The target is a Cupin 2 conserved barrel domain-containing protein from Candidatus Levybacteria.

Target sequence: MYTAESKPSFPSFDRYVQEFQVATEEFLTHRPQIEERLKERGLDLNGTPILLTHPGSAAIYLLQQYHPKRNGALVLVQYMRPHRKSSVHVHPLGVIEEYLFIAGHLIINKNEVLRPEYGHIILPKEVHRVHTDNEAALTLIVMQGVNGIPNDNLHIRLDPTEGDKLLGKFVQ

Starting minibinder sequence: MPTDEEVDQMLKIFKKQMKEADKALEEYMKKNKGKNNSKELMKEFEKIYKKFMKKFQKEFEEFLK

The two are predicted to dock like this:
Amino acid sequence: MYTAESKPSFPSFDRYVQEFQVATEEFLTHRPQIEERLKERGLDLNGTPILLTHPGSAAIYLLQQYHPKRNGALVLVQYMRPHRKSSVHVHPLGVIEEYLFIAGHLIINKNEVLRPEYGHIILPKEVHRVHTDNEAALTLIVMQGVNGIPNDNLHIRLDPTEGDKLLGKFVQ
Amino acid sequence: MPTDEEVDQMLKIFKKQMKEADKALEEYMKKNKGKNNSKELMKEFEKIYKKFMKKFQKEFEEFLK
Repeated sequence: MYTAESKPSFPSFDRYVQEFQVATEEFLTHRPQIEERLKERGLDLNGTPILLTHPGSAAIYLLQQYHPKRNGALVLVQYMRPHRKSSVHVHPLGVIEEYLFIAGHLIINKNEVLRPEYGHIILPKEVHRVHTDNEAALTLIVMQGVNGIPNDNLHIRLDPTEGDKLLGKFVQ
Repeated sequence: MPTDEEVDQMLKIFKKQMKEADKALEEYMKKNKGKNNSKELMKEFEKIYKKFMKKFQKEFEEFLK
């Protein structure tokens, strides 16, 4: 008896739809917390497109805002799947980044867990990375001082060997 | 912040564009049946993804107007 053979192991975009749907559901579930955190910082991002940067590593919702008193502000709502890591990088002079807890478990640098009680500040030129272990993370990230800096230039990536020297080896 | 309706529409548009991306990938594979190695298939997959992500972003921006 022949069965109709399904396609061999073809790539499909179903995984990306599932990943985007999960990230969207997490955003909606925690939307009041995200809105409250933005309001506390005098930020309001209406009409800004939500952007997926790379579904295979992390889902990021990018909300952009011009802010004259902050010399430009960029707001990201980042959903990071379990067992993912960012590059080791710095931000340019004048750029200050704040990580704000929304849900889950984000690890900054070697072993600092992002706390619900306060934000984690990254200073200009400060080497850092973030990653997840067994639990995903939903994080609100506010960068200020970004006026005149193209988005592609906000992350200055280090060689992985140099990052390991500065932050210790990350073992997946 | 976008309204709940705008977020729902964002997801609907994304699903639509990824379904069209799958159709484009299927057409590519039919035209090249048995001819592509996995590296060439992944290059085309990424090309199709980028094309339809641009369409998604454009369509959602039009909705927001």

All structures and binding effects here are computed rather than measured, and they may be mistaken.

## Round 1: F45S

Swap in F45S and the design ends up a much weaker predicted binder. In the starting design, Phe45 on the binder's second helix rests against target Ser12, Phe13 and Tyr16. With serine there, the binder has no reliable modelled placement. A small polar side chain probably cannot cover this aromatic patch as a phenyl ring does. The starting design remains the current lead.

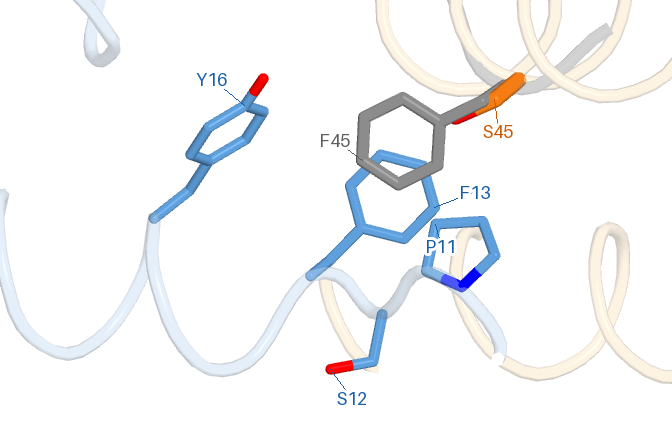
F45S overlaid on the earlier pose, with the old side chain in gray, the new one in orange, and target Pro11, Ser12, Phe13 and Tyr16 in blue. Only one of the repeated predictions is pictured each time, with dashes for its possible hydrogen bonds; the text follows the consensus of the predictions, so the two can differ.

## Round 2: L11R/E26R

With L11R/E26R, the binder is predicted to hold the target far more loosely. Both positions lie on its first helix, where Leu11 meets target Phe20 and Gln21, while Glu26 has no consistent partner. The variant's position is uncertain. Putting a charge against a phenyl ring makes L11R the likelier culprit, but the two replacements are not tested separately.

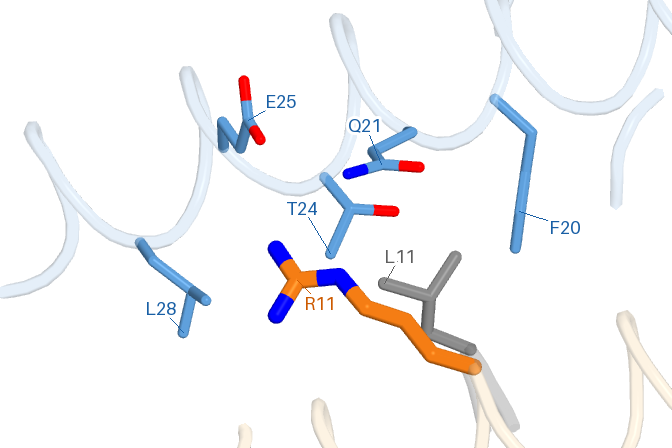
L11R overlaid on the earlier pose, near target Phe20, Gln21 and Thr24.

## Round 3: V7Y

Predicted binding to the target under V7Y is impaired. Val7, early in the binder's first helix, nestles against target Phe27 and Leu28. The tyrosine variant yields no trustworthy complex, which suggests that this hydrophobic spot suits a compact side chain better than a large ring.

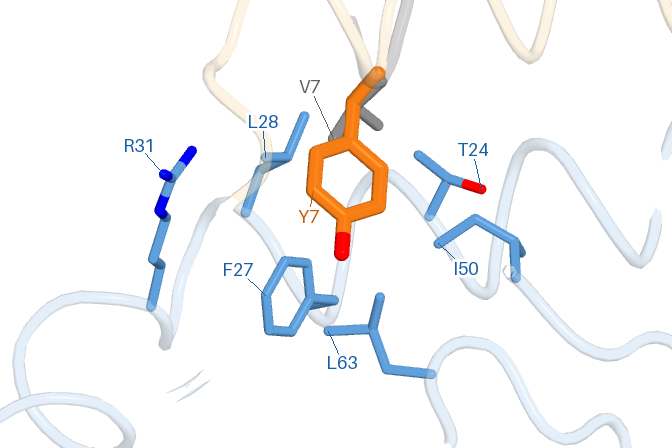
V7Y with target residues including Thr24, Phe27, Leu28 and Arg31.

## Round 4: M10N

The M10N variant's affinity for the target is estimated to be much higher than that of the current lead. Met10 on the binder's first helix touches target Phe20 and Ile50, whereas asparagine touches Phe20 and Leu51. The binder also shifts, bringing its Pro2 against target Phe27 and Pro49, and its Leu64 against target Thr48.

A polar amide is no obvious match for such greasy neighbors, so the benefit may come from a shorter side chain letting the binder settle differently. M10N is carried forward in the current lead.

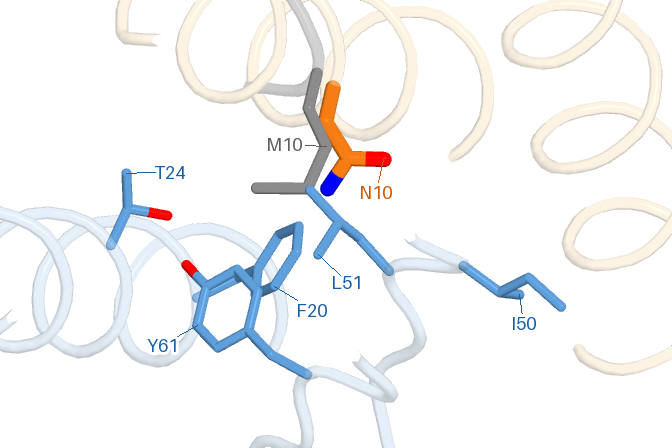
M10N with target residues including Phe20, Ile50 and Leu51.

## Round 5: Q57W

Swap in Q57W and the modelled binding becomes much weaker. In the current lead, Gln57 on the second helix lies against target Leu52. Tryptophan could in principle bury more of that leucine, but the variant cannot be placed with confidence. Its rigid double ring may be too bulky here.

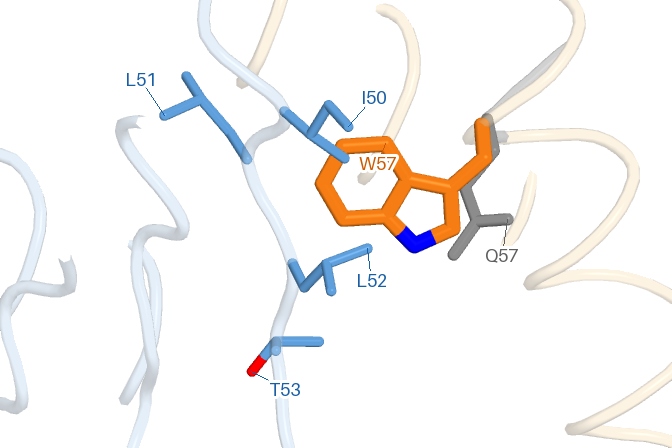
Q57W overlaid on the earlier pose, beside target Ile50, Leu51, Leu52 and Thr53.

## Round 6: F14L/M18Q

As for F14L/M18Q, this binder is expected to grip far more loosely. In the middle of its first helix, Phe14 reaches target Tyr16, Val17, Phe20 and Thr53, and Met18 covers target Phe13 and Val17. No dependable arrangement emerges for the variant. Shrinking one side chain and making the other polar plausibly weakens the hydrophobic center of the interface, though either could account for the loss.

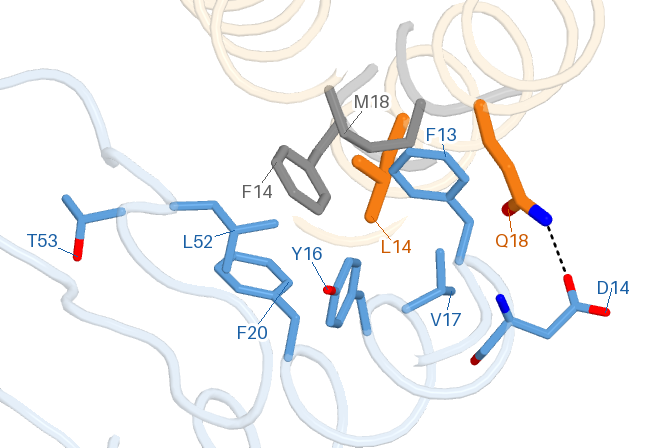
F14L/M18Q with target residues including Phe13, Tyr16, Val17 and Phe20.

## Round 7: V7F/L41F

Computed binding under V7F/L41F is severely impaired. Binder Val7 sits against target Phe27 and Leu28, while Leu41, on the binder's second helix, meets target Pro11 at the other end of the interface. With both enlarged, the binding geometry is unresolved. The result echoes the trouble with a ring at position 7 in round 3, although L41F may contribute.

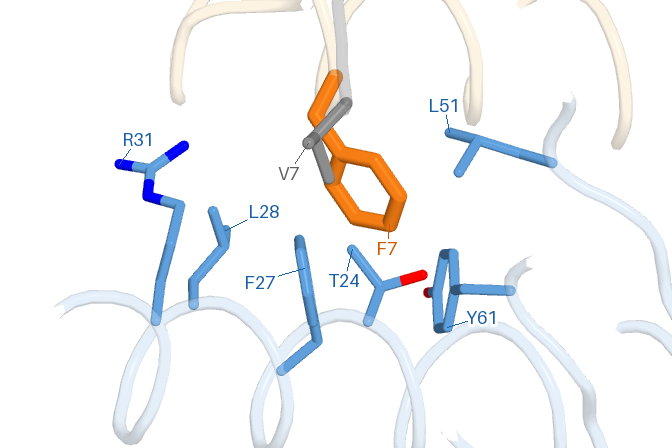
V7F overlaid on the earlier pose, near target Thr24, Phe27, Leu28 and Arg31.

## Round 8: D22K/E46D

The D22K/E46D variant's affinity is estimated to be higher than that of the current lead. Asp22 on the binder's first helix contacts target Ser12 and Phe13 and hydrogen-bonds to the Phe13 backbone, but it sits close to another negative charge, target Asp14. Lysine gives up that hydrogen bond, stays against Phe13 and forms a salt bridge with Asp14. Nearby, binder Leu41 and Met42 gain contact with target Phe10, and target Pro11 picks up binder Met42 while losing binder Leu25.

Turning repulsion into attraction is the likely explanation, since position 46 on the binder's second helix makes no lasting contact before or after. Neither replacement is tested alone, however. Both join M10N in the current lead.

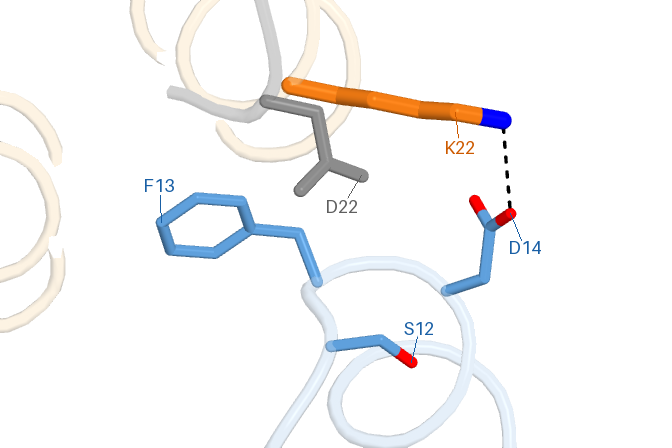
D22K with target Ser12, Phe13 and Asp14.

## Round 9: Y49V

Swap in Y49V and the result is a weaker predicted binder. Tyr49 on the binder's second helix spans target Phe13, Tyr16 and Pro55. Valine keeps Phe13 and Pro55 but no longer reaches Tyr16. Other contacts slip too, including binder Phe45 with target Ser12 and binder Ile48 with target Phe13. Being hydrophobic is apparently not enough here without the ring's reach.

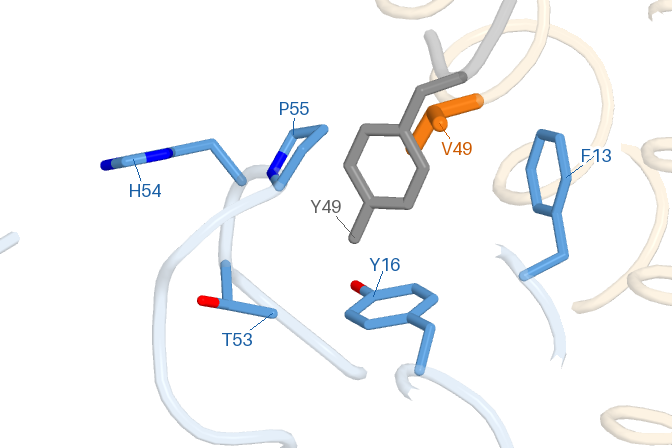
Y49V with target residues including Phe13, Tyr16 and Pro55.

## Round 10: K15P

With K15P, the binder is modelled as binding far more loosely. Its Lys15 leans on target Val17 and hydrogen-bonds to target Gln21, and the proline variant finds no convincing fit. Proline cannot make that side-chain bond and also lacks the backbone NH that a helix relies on, so it probably distorts the first helix.

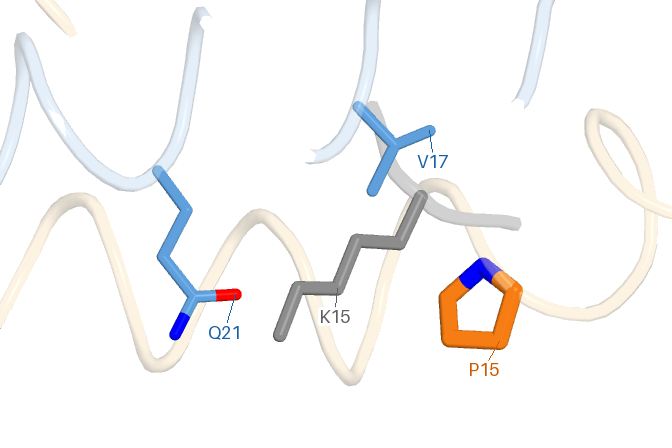
K15P overlaid on the earlier pose, beside target Val17 and Gln21.

## Round 11: P2L

Binding under P2L is predicted to be impaired. Pro2, in the binder's opening loop, rests on target Phe27 and makes a backbone hydrogen bond to target Arg31. Leucine retains the bond but leaves Phe27 for target Ile50 and Leu52. These new partners seem not to make up for the lost aromatic contact, or perhaps for proline's stiffening of the loop.

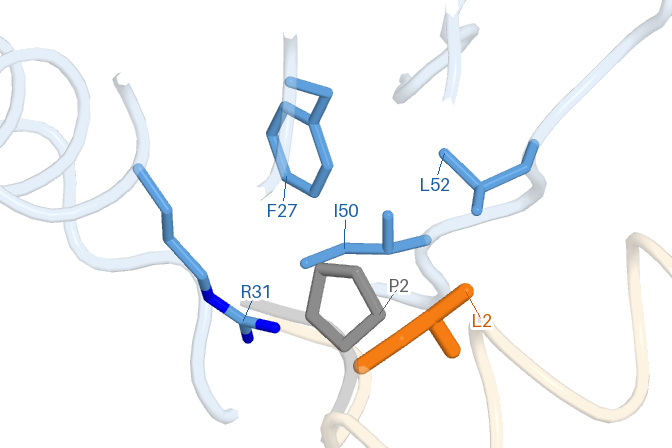
P2L with target Phe27, Arg31, Ile50 and Leu52.

## Round 12: P2I/F45Y

The P2I/F45Y variant's estimated affinity is far below that of the current lead. Binder Ile2 keeps the backbone bond to target Arg31 but trades target Phe27 for Pro49. Binder Phe45 by now touches target Phe10, Pro11, Ser12, Phe13 and Tyr16. Tyrosine stays against Phe10, Pro11 and Phe13, drops Ser12, and hydrogen-bonds to Tyr16 and the Pro11 backbone.

Among other shifts, binder Met1 loses its hold on target Phe27 and Arg31. The blame cannot be divided between the replacements, but added hydrogen bonds clearly do not guarantee a better prediction.

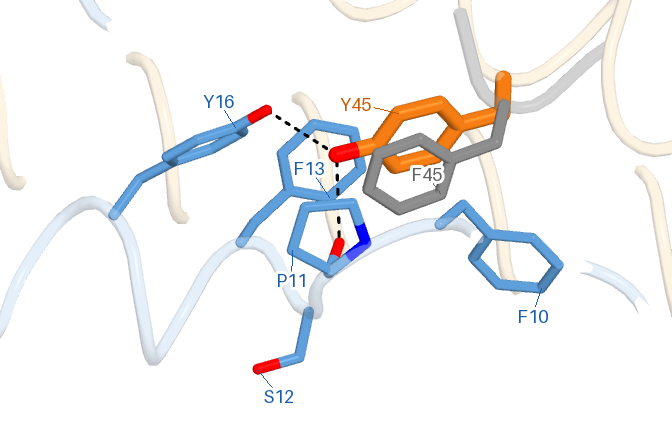
F45Y with target Phe10, Pro11, Ser12, Phe13 and Tyr16.

## Round 13: L41N/F60S

Swap in L41N/F60S and the binder is expected to end up weaker. On its second helix, Asn41 still meets target Phe10 as leucine does, while Ser60 loses the faint brush that Phe60 has with target Pro49. These small contact changes explain little. Asparagine may be a poorer partner for the ring, or Phe60 may help hold the binder's own helices together.

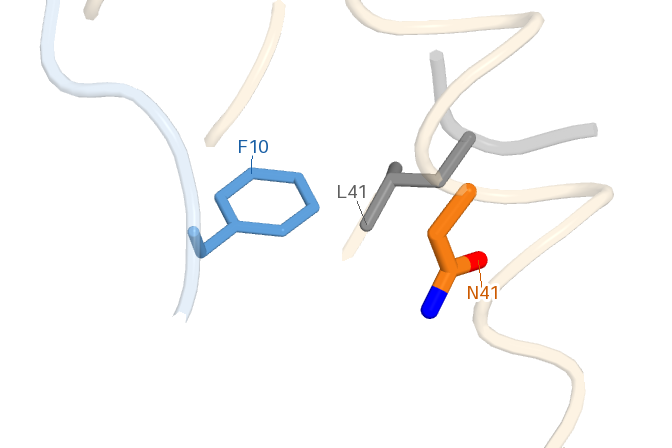
L41N with target Phe10.

## Round 14: M18F

In the case of M18F, the computed hold on the target is far looser. Binder Met18 lies across target Phe13 and Val17, and phenylalanine keeps both while adding Tyr16. Elsewhere, binder Met1 gains target Leu45 and binder Met29 gains target Phe10, while binder Phe45 loses target Ser12. The contacts do not account for so large a drop. Possibly flexible methionine fits this space better than a rigid ring.

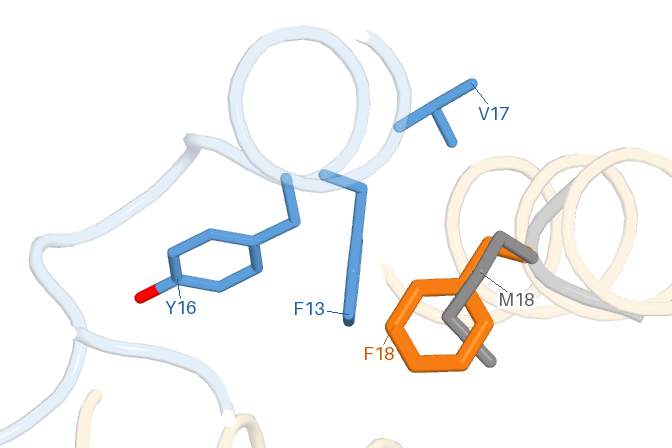
M18F with target Phe13, Tyr16 and Val17.

## Round 15: Y49P

Modelled binding under Y49P is badly impaired. The replacement removes the ring that contacts target Phe13, Tyr16 and Pro55, and the binder's location becomes uncertain. The loss is larger than with valine in round 9, probably because proline also disrupts the second helix.

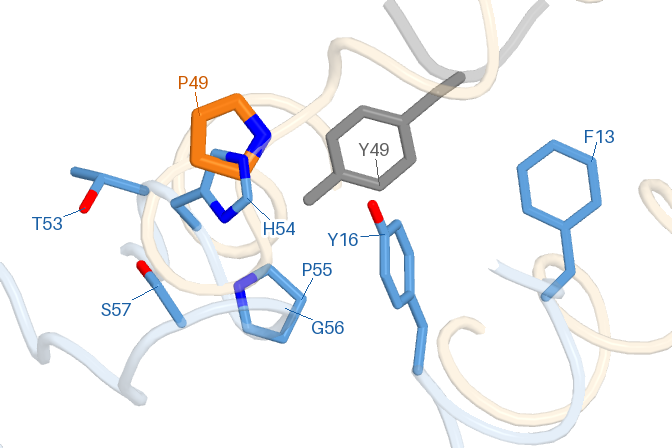
Y49P overlaid on the earlier pose, near target Phe13, Tyr16 and Pro55.

## Round 16: V7Y/L41W

The V7Y/L41W variant's affinity is estimated to be much lower than that of the current lead. Binder Val7 normally meets target Phe27 and Leu28, and binder Leu41 meets target Phe10, but the variant gives no credible complex. Every variant with a ring at position 7 has fared poorly, consistent with limited room. Tryptophan may add to the penalty, though the lead has changed since V7Y was tried alone.

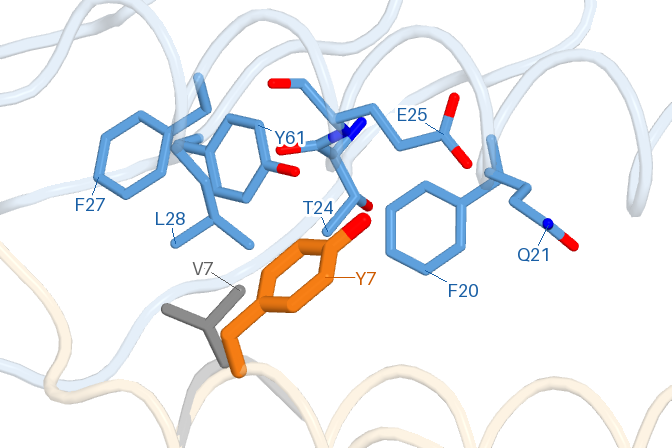
V7Y overlaid on the earlier pose, near target Thr24, Phe27 and Leu28.

## Round 17: A21S

Swap in A21S and predicted binding ends up much weaker. Ala21 on the binder's first helix touches target Phe13, and so does serine. The surroundings rearrange, however: binder Met42, Phe45 and Ile48 lose target Pro11, Ser12 and Phe13 respectively, while new contacts form with target Tyr16, Thr53 and Pro55. A hydroxyl may be costly to bury in this snug, nonpolar spot.

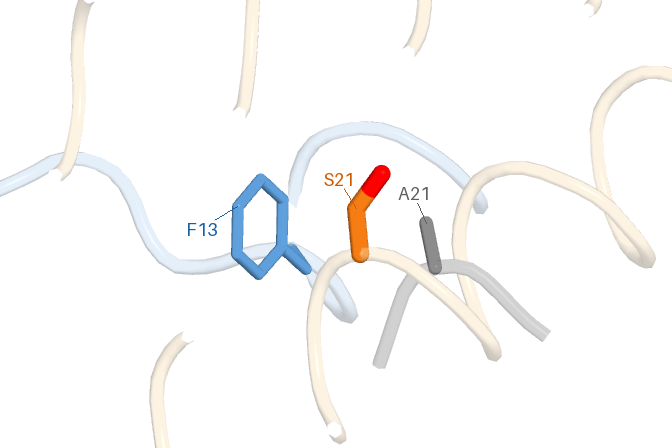
A21S with target Phe13.

## What this target wants

The best design is the lead from round 8, M10N/D22K/E46D. It is predicted to bind far better than the starting design, and its interface is modelled with confidence.

Final sequence: MPTDEEVDQNLKIFKKQMKEAKKALEEYMKKNKGKNNSKELMKEFDKIYKKFMKKFQKEFEEFLK

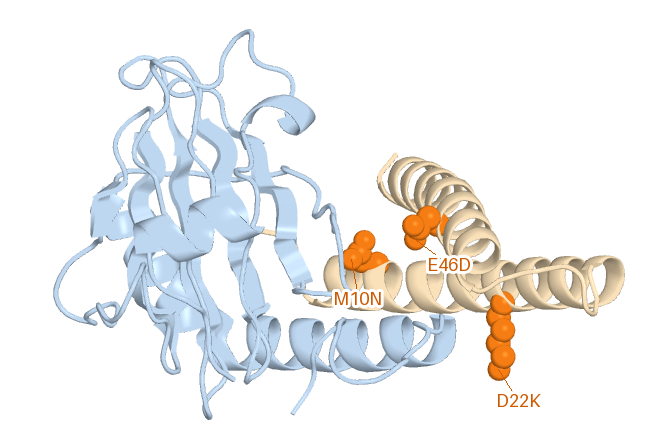
The whole final complex, with the target in pale blue, the binder in pale orange and the M10N/D22K/E46D side chains as orange spheres.

The predictions favor a closely fitted hydrophobic face around target Phe13, Tyr16, Val17 and Phe20. The binder supplies it through aromatic rings at Phe14, Phe45 and Tyr49, nonaromatic hydrophobes at Leu11 and Met18, and tiny Ala21. Binder Leu25 and Ile48 complete the cradle for target Phe13, and binder Leu41 and Met42 cover target Phe10. At the other end, the binder's compact Val7 and rigid Pro2 suit target Phe27.

Polar contacts flank this face, with binder Asp4 pairing with target Arg31, binder Lys15 with target Gln21, and binder Lys22 with target Asp14. Asparagine is favored over methionine at binder position 10, perhaps indirectly, since it has no steady target contact in the final model.

The predictions argue against prolines within the helices, polar or charged replacements on the hydrophobic face, and trimming the aromatic anchors. They also disfavor large rings at binder positions 7, 18 and 57, where fit appears to matter more than added hydrophobic surface.